# Comparing nanobody variants against a flavodoxin-like protein

The starting design was a 119-residue nanobody that rested its CDR2, CDR3 and neighbouring framework against loops and helices of a flavodoxin-like domain-containing protein. All structures and binding effects here were computed, not measured.

Target: MTKTIVLYFSSTGTTKQLAEIIANKLATEMVELKALEPYSPADLNWHDEQARTTIEQHEHHSRVPVDPQTLPDLTGYDQVIIGHPIWWGIPPRLIADTIDHLDLNGKVLAPFATSGGSTYSRSQSFIERTIQENNYQTTVKTGQILHNTNDVDQWLKAINFI

Starting nanobody: QLQLVESGGGLVQPGGSLRLSCEASGFILSLYDNGWYRQAPGKQRELVAFILKDGGPYYADSVKGRFTISRDNAKNTVYLQMNSLRPEDTAIYYCAALLKPRGKWKLYWGKGTPVTVSS

The predicted pose of the binder on its target:
């Protein structure tokens, strides 16, 4: 039996809602990732060139620490779904720090995002590069922007999770 | 054989100070990320302060400006200096270190040291 876990980071609750739909559909565990230093409303002001998120997302190769208390033990899991928002065209930098600390060797990683207008291609490259930097033997599935239950069903079928 | 042993907790009046210590054994503390969490009765364990092996300290908003995390590498010890203590700081304080002893990252915990802030 293939065992799946759903990880997600959510700032406004949209990613959480899609993660819940996926976890319910797969009847599996769901774990929220949190930043070591929580993001404030001011940090999330996309119109402020000095906001923390604006600075972090534009720094080449930056890592933002995940709260290690939120990292799951992947023992016994075969498939990992990771959900995140899109910030300035890519995942939040803490997603890279999360991947750095997950035992993904021999496992399948399936990423998804929520976004109002972005495509997933830059996020795909970000995820794949992070896996390569860690020298993991991980199968990375093609990720997708998800908006609703229909997108979830189509994506999970396309990646052979259902 | 990996161990984290906290000390320095106790009873203190509001506005007072305490210094918590956490001595690590079985590994070199400065090669890893480590710090302090706390858990008040009926609440989830929360971050207090954390120091990365290659980064600056991080603090919960509720303790910024009042608490300082530091390390003494020669003593293999991480400290939490707690100043201007408030009743809401009452909790069990846990030392934690993020280690990779069998090639997998895992957060290791001390047994905790209680801190009570009351008149």
């Amino acid at each position: 039996m293939t065992k799946t876990i759903v990880l997600y980071f959510s700032s406004t609750g949209t990613t959480k809602q899609l993660a819940e739909i996926i976890a319910n559909k797969l009847a599996t565990e769901m774990v929220e990732l949190k930043a070591l230093e929580p993001y404030s409303p001011a940090d999330l002001n996309w119109h402020d060139e000095q906001a923390r998120t604006t600075i972090e997302q534009h720094e080449h190769h930056s890592r933002v620490p995940v709260d290690p208390q939120t990292l799951p033990d992947l023992t016994g899991y075969d498939q990992v779904i990771i959900g995140h928002p899109i910030w300035w065209g890519i995942p939040p930098r803490l997603i890279a720090d999360t991947i750095d600390h997950l035992d993904l060797n021999g496992k399948v990683l399936a990423p998804f995002a929520t976004s109002g207008g972005s495509t997933y291609s830059r996020s795909q490259s970000f995820i794949e590069r992070t896996i390569q930097e860690n020298n993991y033997q991980t199968t990375v599935k093609t990720g997708q922007i998800l908006h609703n239950t229909n997108d979830v069903d189509q994506w999970l079928k396309a990646i052979n999770f259902i | 054989q990996l161990q984290l042993v906290e000390s320095g907790g106790g009873l203190v009046q509001p506005g007072g100070s305490l210094r918590l210590s956490c001595e690590a054994s079985g590994f070199i503390l400065s090669l890893y990320d480590n710090g302090w969490y706390r858990q008040a009765p009926g609440k989830q364990r929360e971050l207090v302060a954390f120091i990365l092996k290659d980064g600056g300290p991080y603090y919960a908003d509720s303790v910024k400006g009042r608490f300082t995390i530091s390390r003494d590498n020669a003593k293999n010890t991480v400290y939490l200096q707690m100043n201007s203590l408030r009743p809401e700081d009452t909790a069990i304080y846990y030392c934690a270190a993020l280690l990779k002893p069998r090639g997998k990252w895992k957060l290791y915990w001390g047994k905790g040291t209680p801190v009570t802030v009351s008149s």

Numbering is sequential along each chain, not an antibody scheme. The binder's L47, F50, L52 and Y58 covered target L36, P65 and P68. Binder Y37, R45 and W109 gathered around target D67 and Q69, and binder K64 formed a salt bridge with target E37. From CDR3, L98, K104, W105 and L107 reached target P68, Q69, H101 and D103.

Each design was ranked against the incumbent, the best one so far. All replacements were in the binder.

## 1. L98T+K104N

L98 lay against target P68 and H101, and K104 formed a salt bridge with target D103. The predicted verdict on L98T+K104N was a greatly impaired binder. No reliable pose emerged. Lost packing, lost charge or both could have been responsible.

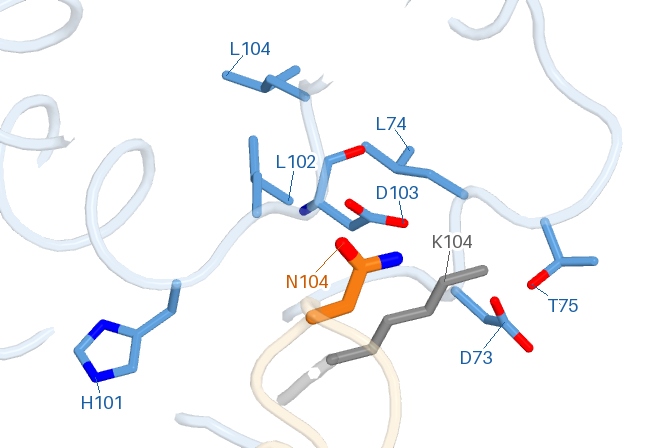
K104N overlaid on the earlier pose near target D73, T75 and D103, with the old side chain gray, the new one orange and target residues blue. These views use one predicted model apiece and draw its polar contacts as dashes; a bond that most other predictions lack is treated as absent in the text.

## 2. F50W

F50, in CDR2, touched target L36 and P68. The F50W variant's affinity was estimated to be higher than the start's, and it became the incumbent. Tryptophan met the same residues, and its broader ring probably covered their nonpolar surfaces better.

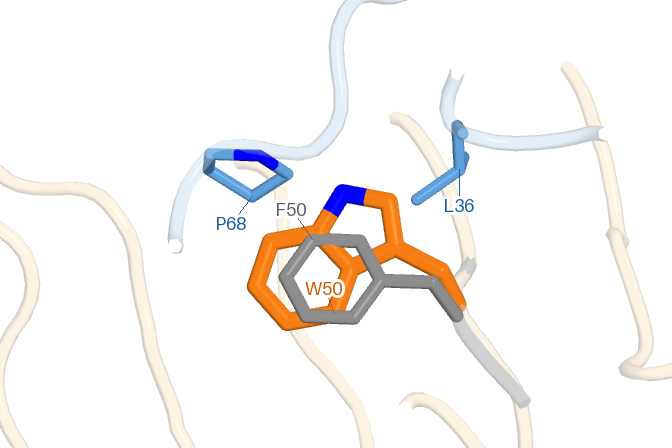
F50W beside target L36 and P68.

## 3. K104Q+W105S

K104 paired with target D103, while W105 touched target H101 and hydrogen-bonded to the D100 backbone. With K104Q+W105S, affinity was expected to hold steady, so the incumbent stayed. Q104 bonded to the backbone of target P72 and D103, S105 to target H101, and binder K100 to the target D100 backbone. These hydrogen bonds may have offset the losses.

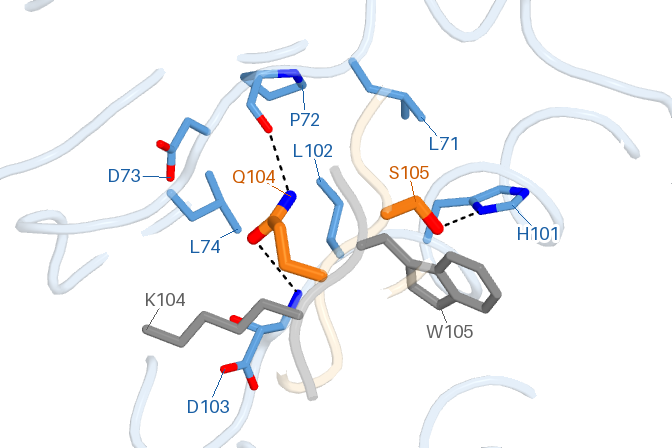
K104Q+W105S near target P72, H101 and D103.

## 4. Y58F+L107N

Y58 rested on target L36 and P65, and L107 on target P68 and Q69. Following Y58F+L107N, modelled binding was much weaker. The pose shifted: F58 met target E37, R52 and P65, N107 had no lasting partner, and the links from binder R45 and K104 to target Q69 and D103 broke. A polar residue plausibly suited P68 poorly, though neither replacement was tested alone.

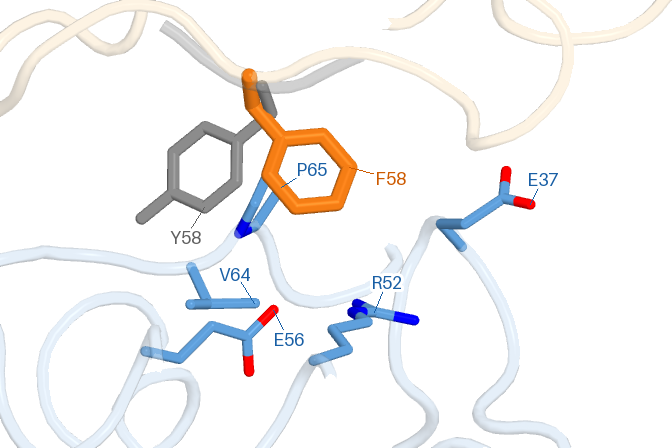
Y58F near target E37, R52 and P65, with the old binder overlaid on the new pose.

## 5. L98S+L107I

Both CDR3 leucines touched target P68, with L98 also reaching H101 and L107 reaching Q69. L98S+L107I severely impaired predicted binding. The nanobody could not be placed with confidence, perhaps because shrinking one side chain and moving the other's branch point loosened the fit around the proline.

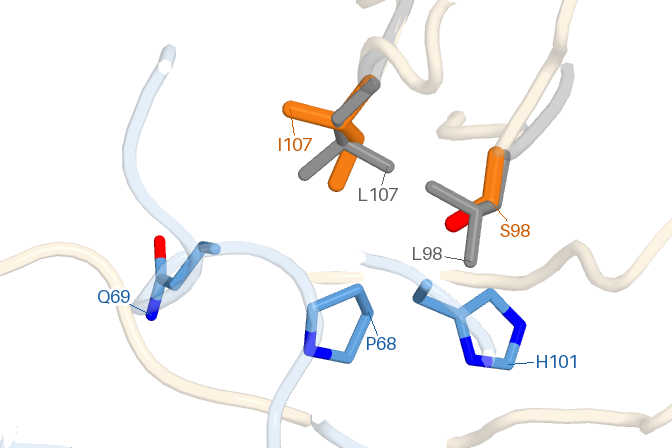
L98S+L107I around target P68, Q69 and H101.

## 6. G56K+L98H

G56, in CDR2, had no stable target contact, while L98 touched target P68 and H101. For G56K+L98H, the computed verdict was an improved binder, and both replacements were carried forward.

K56 stayed unengaged and H98 kept leucine's partners. Binder K104 switched its salt bridge from target D103 to D73, and the W105 backbone gained a hydrogen bond to target D103. Histidine may have reseated CDR3, or lysine may have complemented the acidic target; their effects could not be separated.

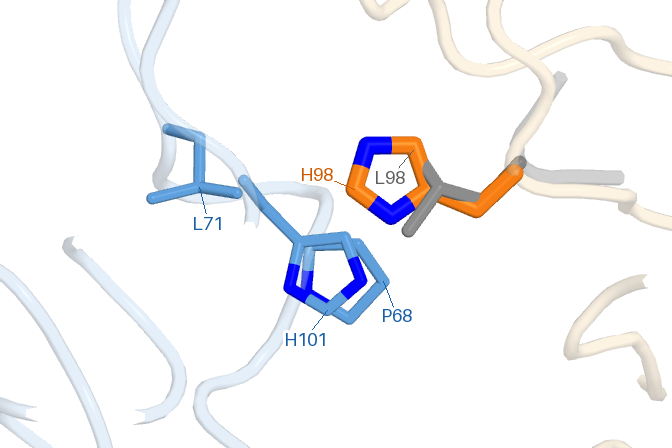
L98H beside target P68, L71 and H101.

## 7. W105R

W105 leaned on target H101 and made hydrogen bonds with target D100 and D103. The W105R variant's estimated affinity was far below the incumbent's. Arginine touched target L71 and H101 and bonded to their backbones and that of P72, while binder K104 lost its salt bridge. Adjacent positive charges may have rearranged the loop unfavorably.

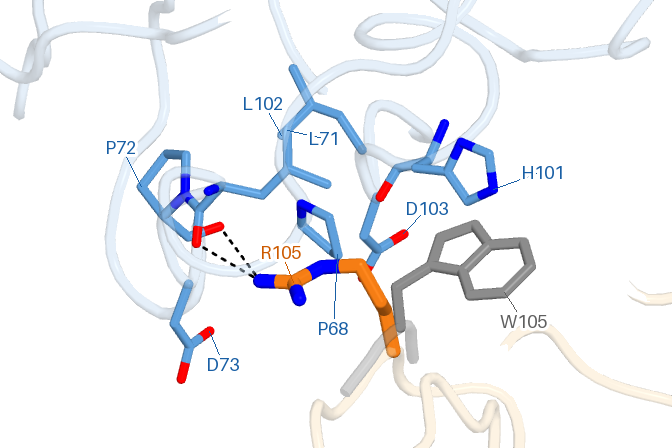
W105R among target L71, P72, D73 and H101.

## 8. W50F

W50 covered target L36 and P68. With the reversion W50F, affinity was predicted to fall. Phenylalanine kept both partners, but binder W105 lost its backbone bond to target D103. As in design 2, the larger ring seemed to fit better.

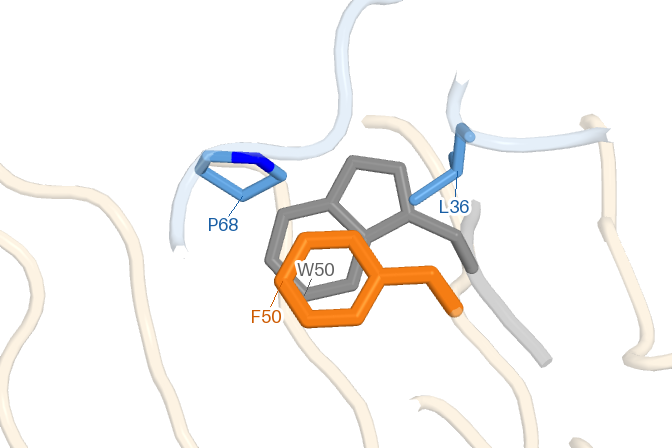
W50F beside target L36 and P68.

## 9. W50P+L107I

W50 spanned target L36 and P68, and L107 met target P68 and Q69. Following W50P+L107I, the nanobody was predicted to bind much more weakly. No convincing pose remained. Proline removes both the aromatic surface and a backbone hydrogen-bond donor, making it a likely cause, though isoleucine may have contributed.

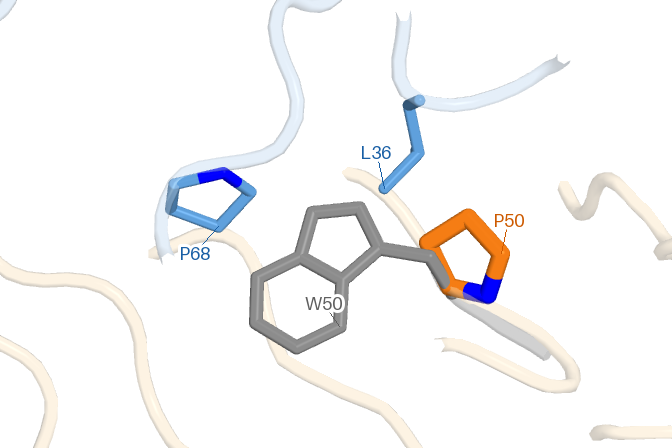
W50P overlaid on the earlier pose, with target L36 and P68.

## 10. W50M+W105K

W50 sat on target L36 and P68, while W105 engaged target D100, H101 and D103. W50M+W105K was rated a much poorer binder in the predictions. Its placement was uncertain, so no contacts could explain the result, although losing two large rings plausibly cost packing.

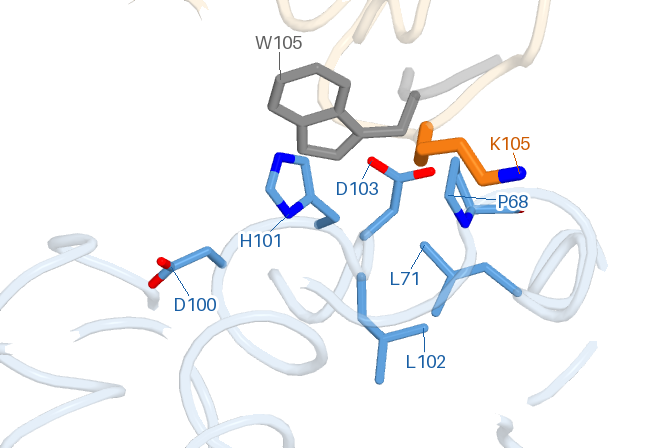
W105K overlaid on the earlier pose, near target D100, H101 and D103.

## 11. L107V

L107 lay across target P68 and Q69. L107V impaired computed binding. Valine kept P68 but lost Q69, suggesting that leucine's extra reach mattered along this target helix.

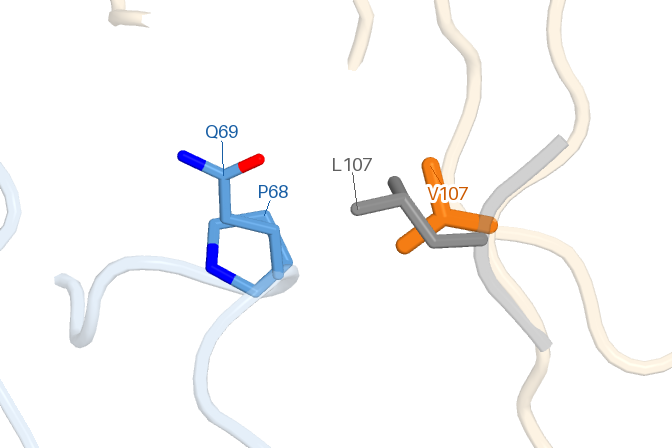
L107V beside target P68 and Q69.

## 12. H98W

H98 nestled against target P68 and H101. Affinity with H98W was estimated to be far lower than the incumbent's. Tryptophan kept both contacts and added target L71, so lost contacts did not explain the drop. The bigger ring may have crowded the site.

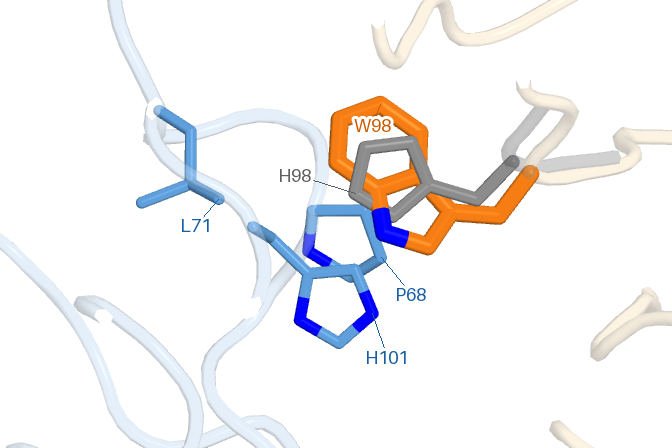
H98W among target P68, L71 and H101.

## 13. L99G

L99, in CDR3, made no persistent contact with the target. With L99G, affinity was expected to rise, and this design became the incumbent. Glycine made no steady contact either, but binder W105 gained packing on target L102, while binder K104 came away from target D103. Extra backbone freedom may have let the loop settle better.

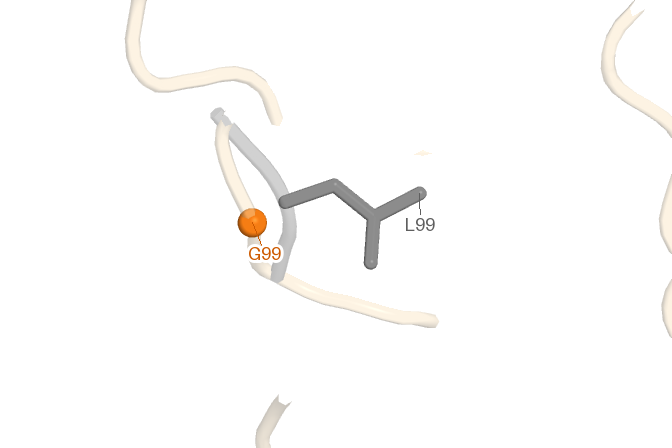
L99G, with no target residue close enough to draw.

## 14. K104S

K104 now held a salt bridge to target D73 and a hydrogen bond to target T75. Following K104S, modelled binding was about as strong as before, and the incumbent stayed. Serine only grazed target D103. Lysine's bonds apparently added little, as often happens where water competes for polar groups.

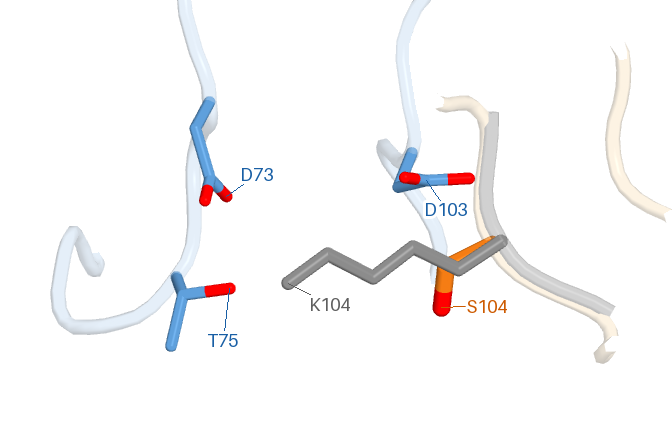
K104S near target D73, T75 and D103.

## 15. Y58V+K104N

Y58 touched target L36 and P65, and K104 engaged target D73 and T75. Y58V+K104N left predicted binding essentially unmoved and was not kept. V58 met target L36 and E37, N104 met target D103, and binder Y37 gained packing on target D67. Valine may have preserved enough nonpolar contact with L36.

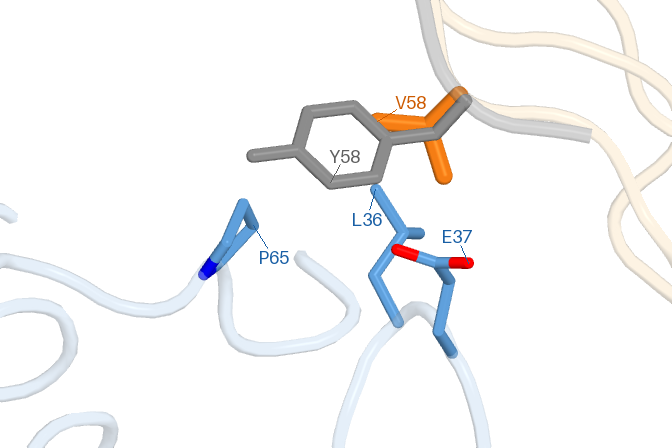
Y58V beside target L36, E37 and P65.

## 16. W50M

W50 still covered target L36 and P68. For W50M alone, the computed verdict was a greatly impaired binder. It had no dependable pose. Methionine is hydrophobic but flexible, so this patch probably needed a broad, rigid ring.

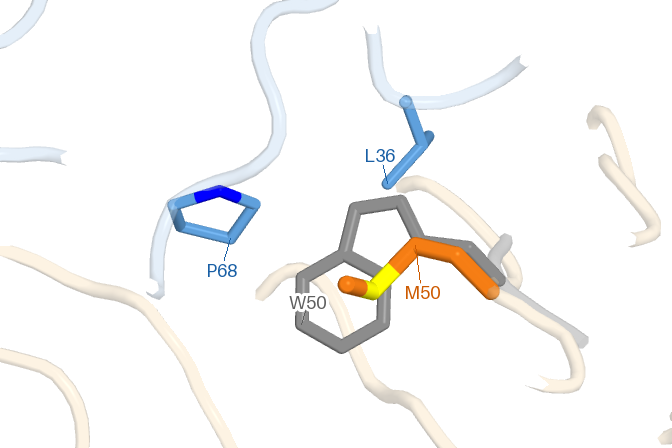
W50M with target L36 and P68.

## 17. Y58W

Y58 pressed against target loop residues L36 and P65. The Y58W variant's affinity was estimated to be below the incumbent's. Tryptophan kept both and added target E37, but binder D61 now sat near that same glutamate. Repulsion between the acids may have outweighed the added packing.

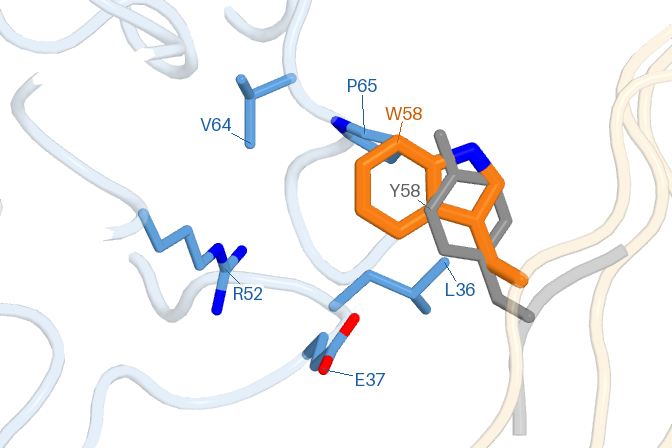
Y58W near target L36, E37 and P65.

## 18. Y58N

Y58 again began on target L36 and P65. With Y58N, affinity was predicted to fall sharply. Asparagine touched target L36 and E37, just as valine had, so the difference probably lay in chemistry: a polar amide is a poor partner for leucine.

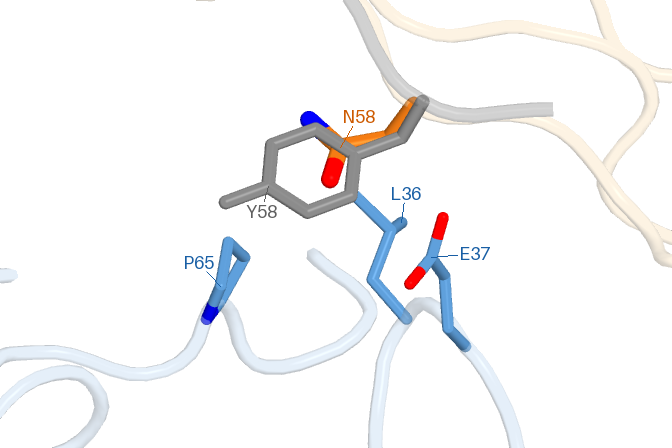
Y58N beside target L36, E37 and P65.

## What this target wants from a binder

The top-ranked design came from design 13 and carried F50W+G56K+L98H+L99G. Its predicted binding was far better than the start's, and its interface was modelled with confidence.

Final nanobody: QLQLVESGGGLVQPGGSLRLSCEASGFILSLYDNGWYRQAPGKQRELVAWILKDGKPYYADSVKGRFTISRDNAKNTVYLQMNSLRPEDTAIYYCAAHGKPRGKWKLYWGKGTPVTVSS

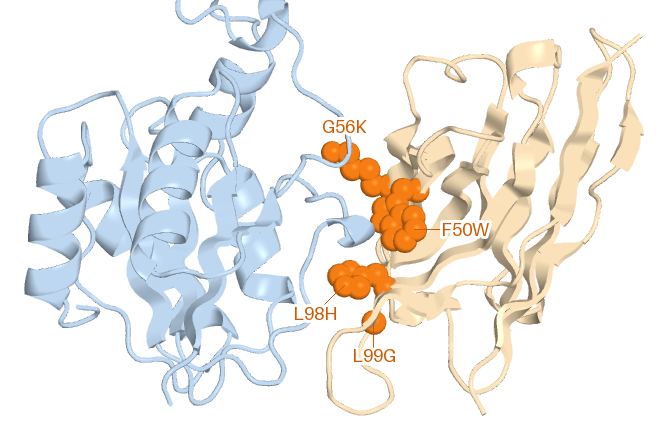
The final complex, with the target pale blue, the binder pale orange and side chains that differ from the start as orange spheres.

The predictions favored well-fitted packing around target L36, P68 and H101. Binder position 50 did best with tryptophan, ahead of phenylalanine and well ahead of methionine. Position 107 favored leucine, which reached both P68 and Q69. Position 98 suited a medium-sized side chain, with histidine preferred when accompanied by K56. Position 58 favored nonpolar surface against L36, from tyrosine or, alongside K104N, valine. Framework contacts to target L36, E37, D67 and Q69 completed the interface but were never varied.

Elsewhere in CDR3, glycine was favored over leucine at 99, and the charge at 104 was dispensable. Tryptophan at 105 fitted along target D100 to D103, although serine was tolerated together with Q104.

The predictions argued against methionine at 50, tryptophan at 58 or 98, asparagine at 58, arginine at 105 and valine at 107. Small polar residues at 98, proline at 50, and asparagine or isoleucine at 107 also fared badly, though they were tested only in pairs.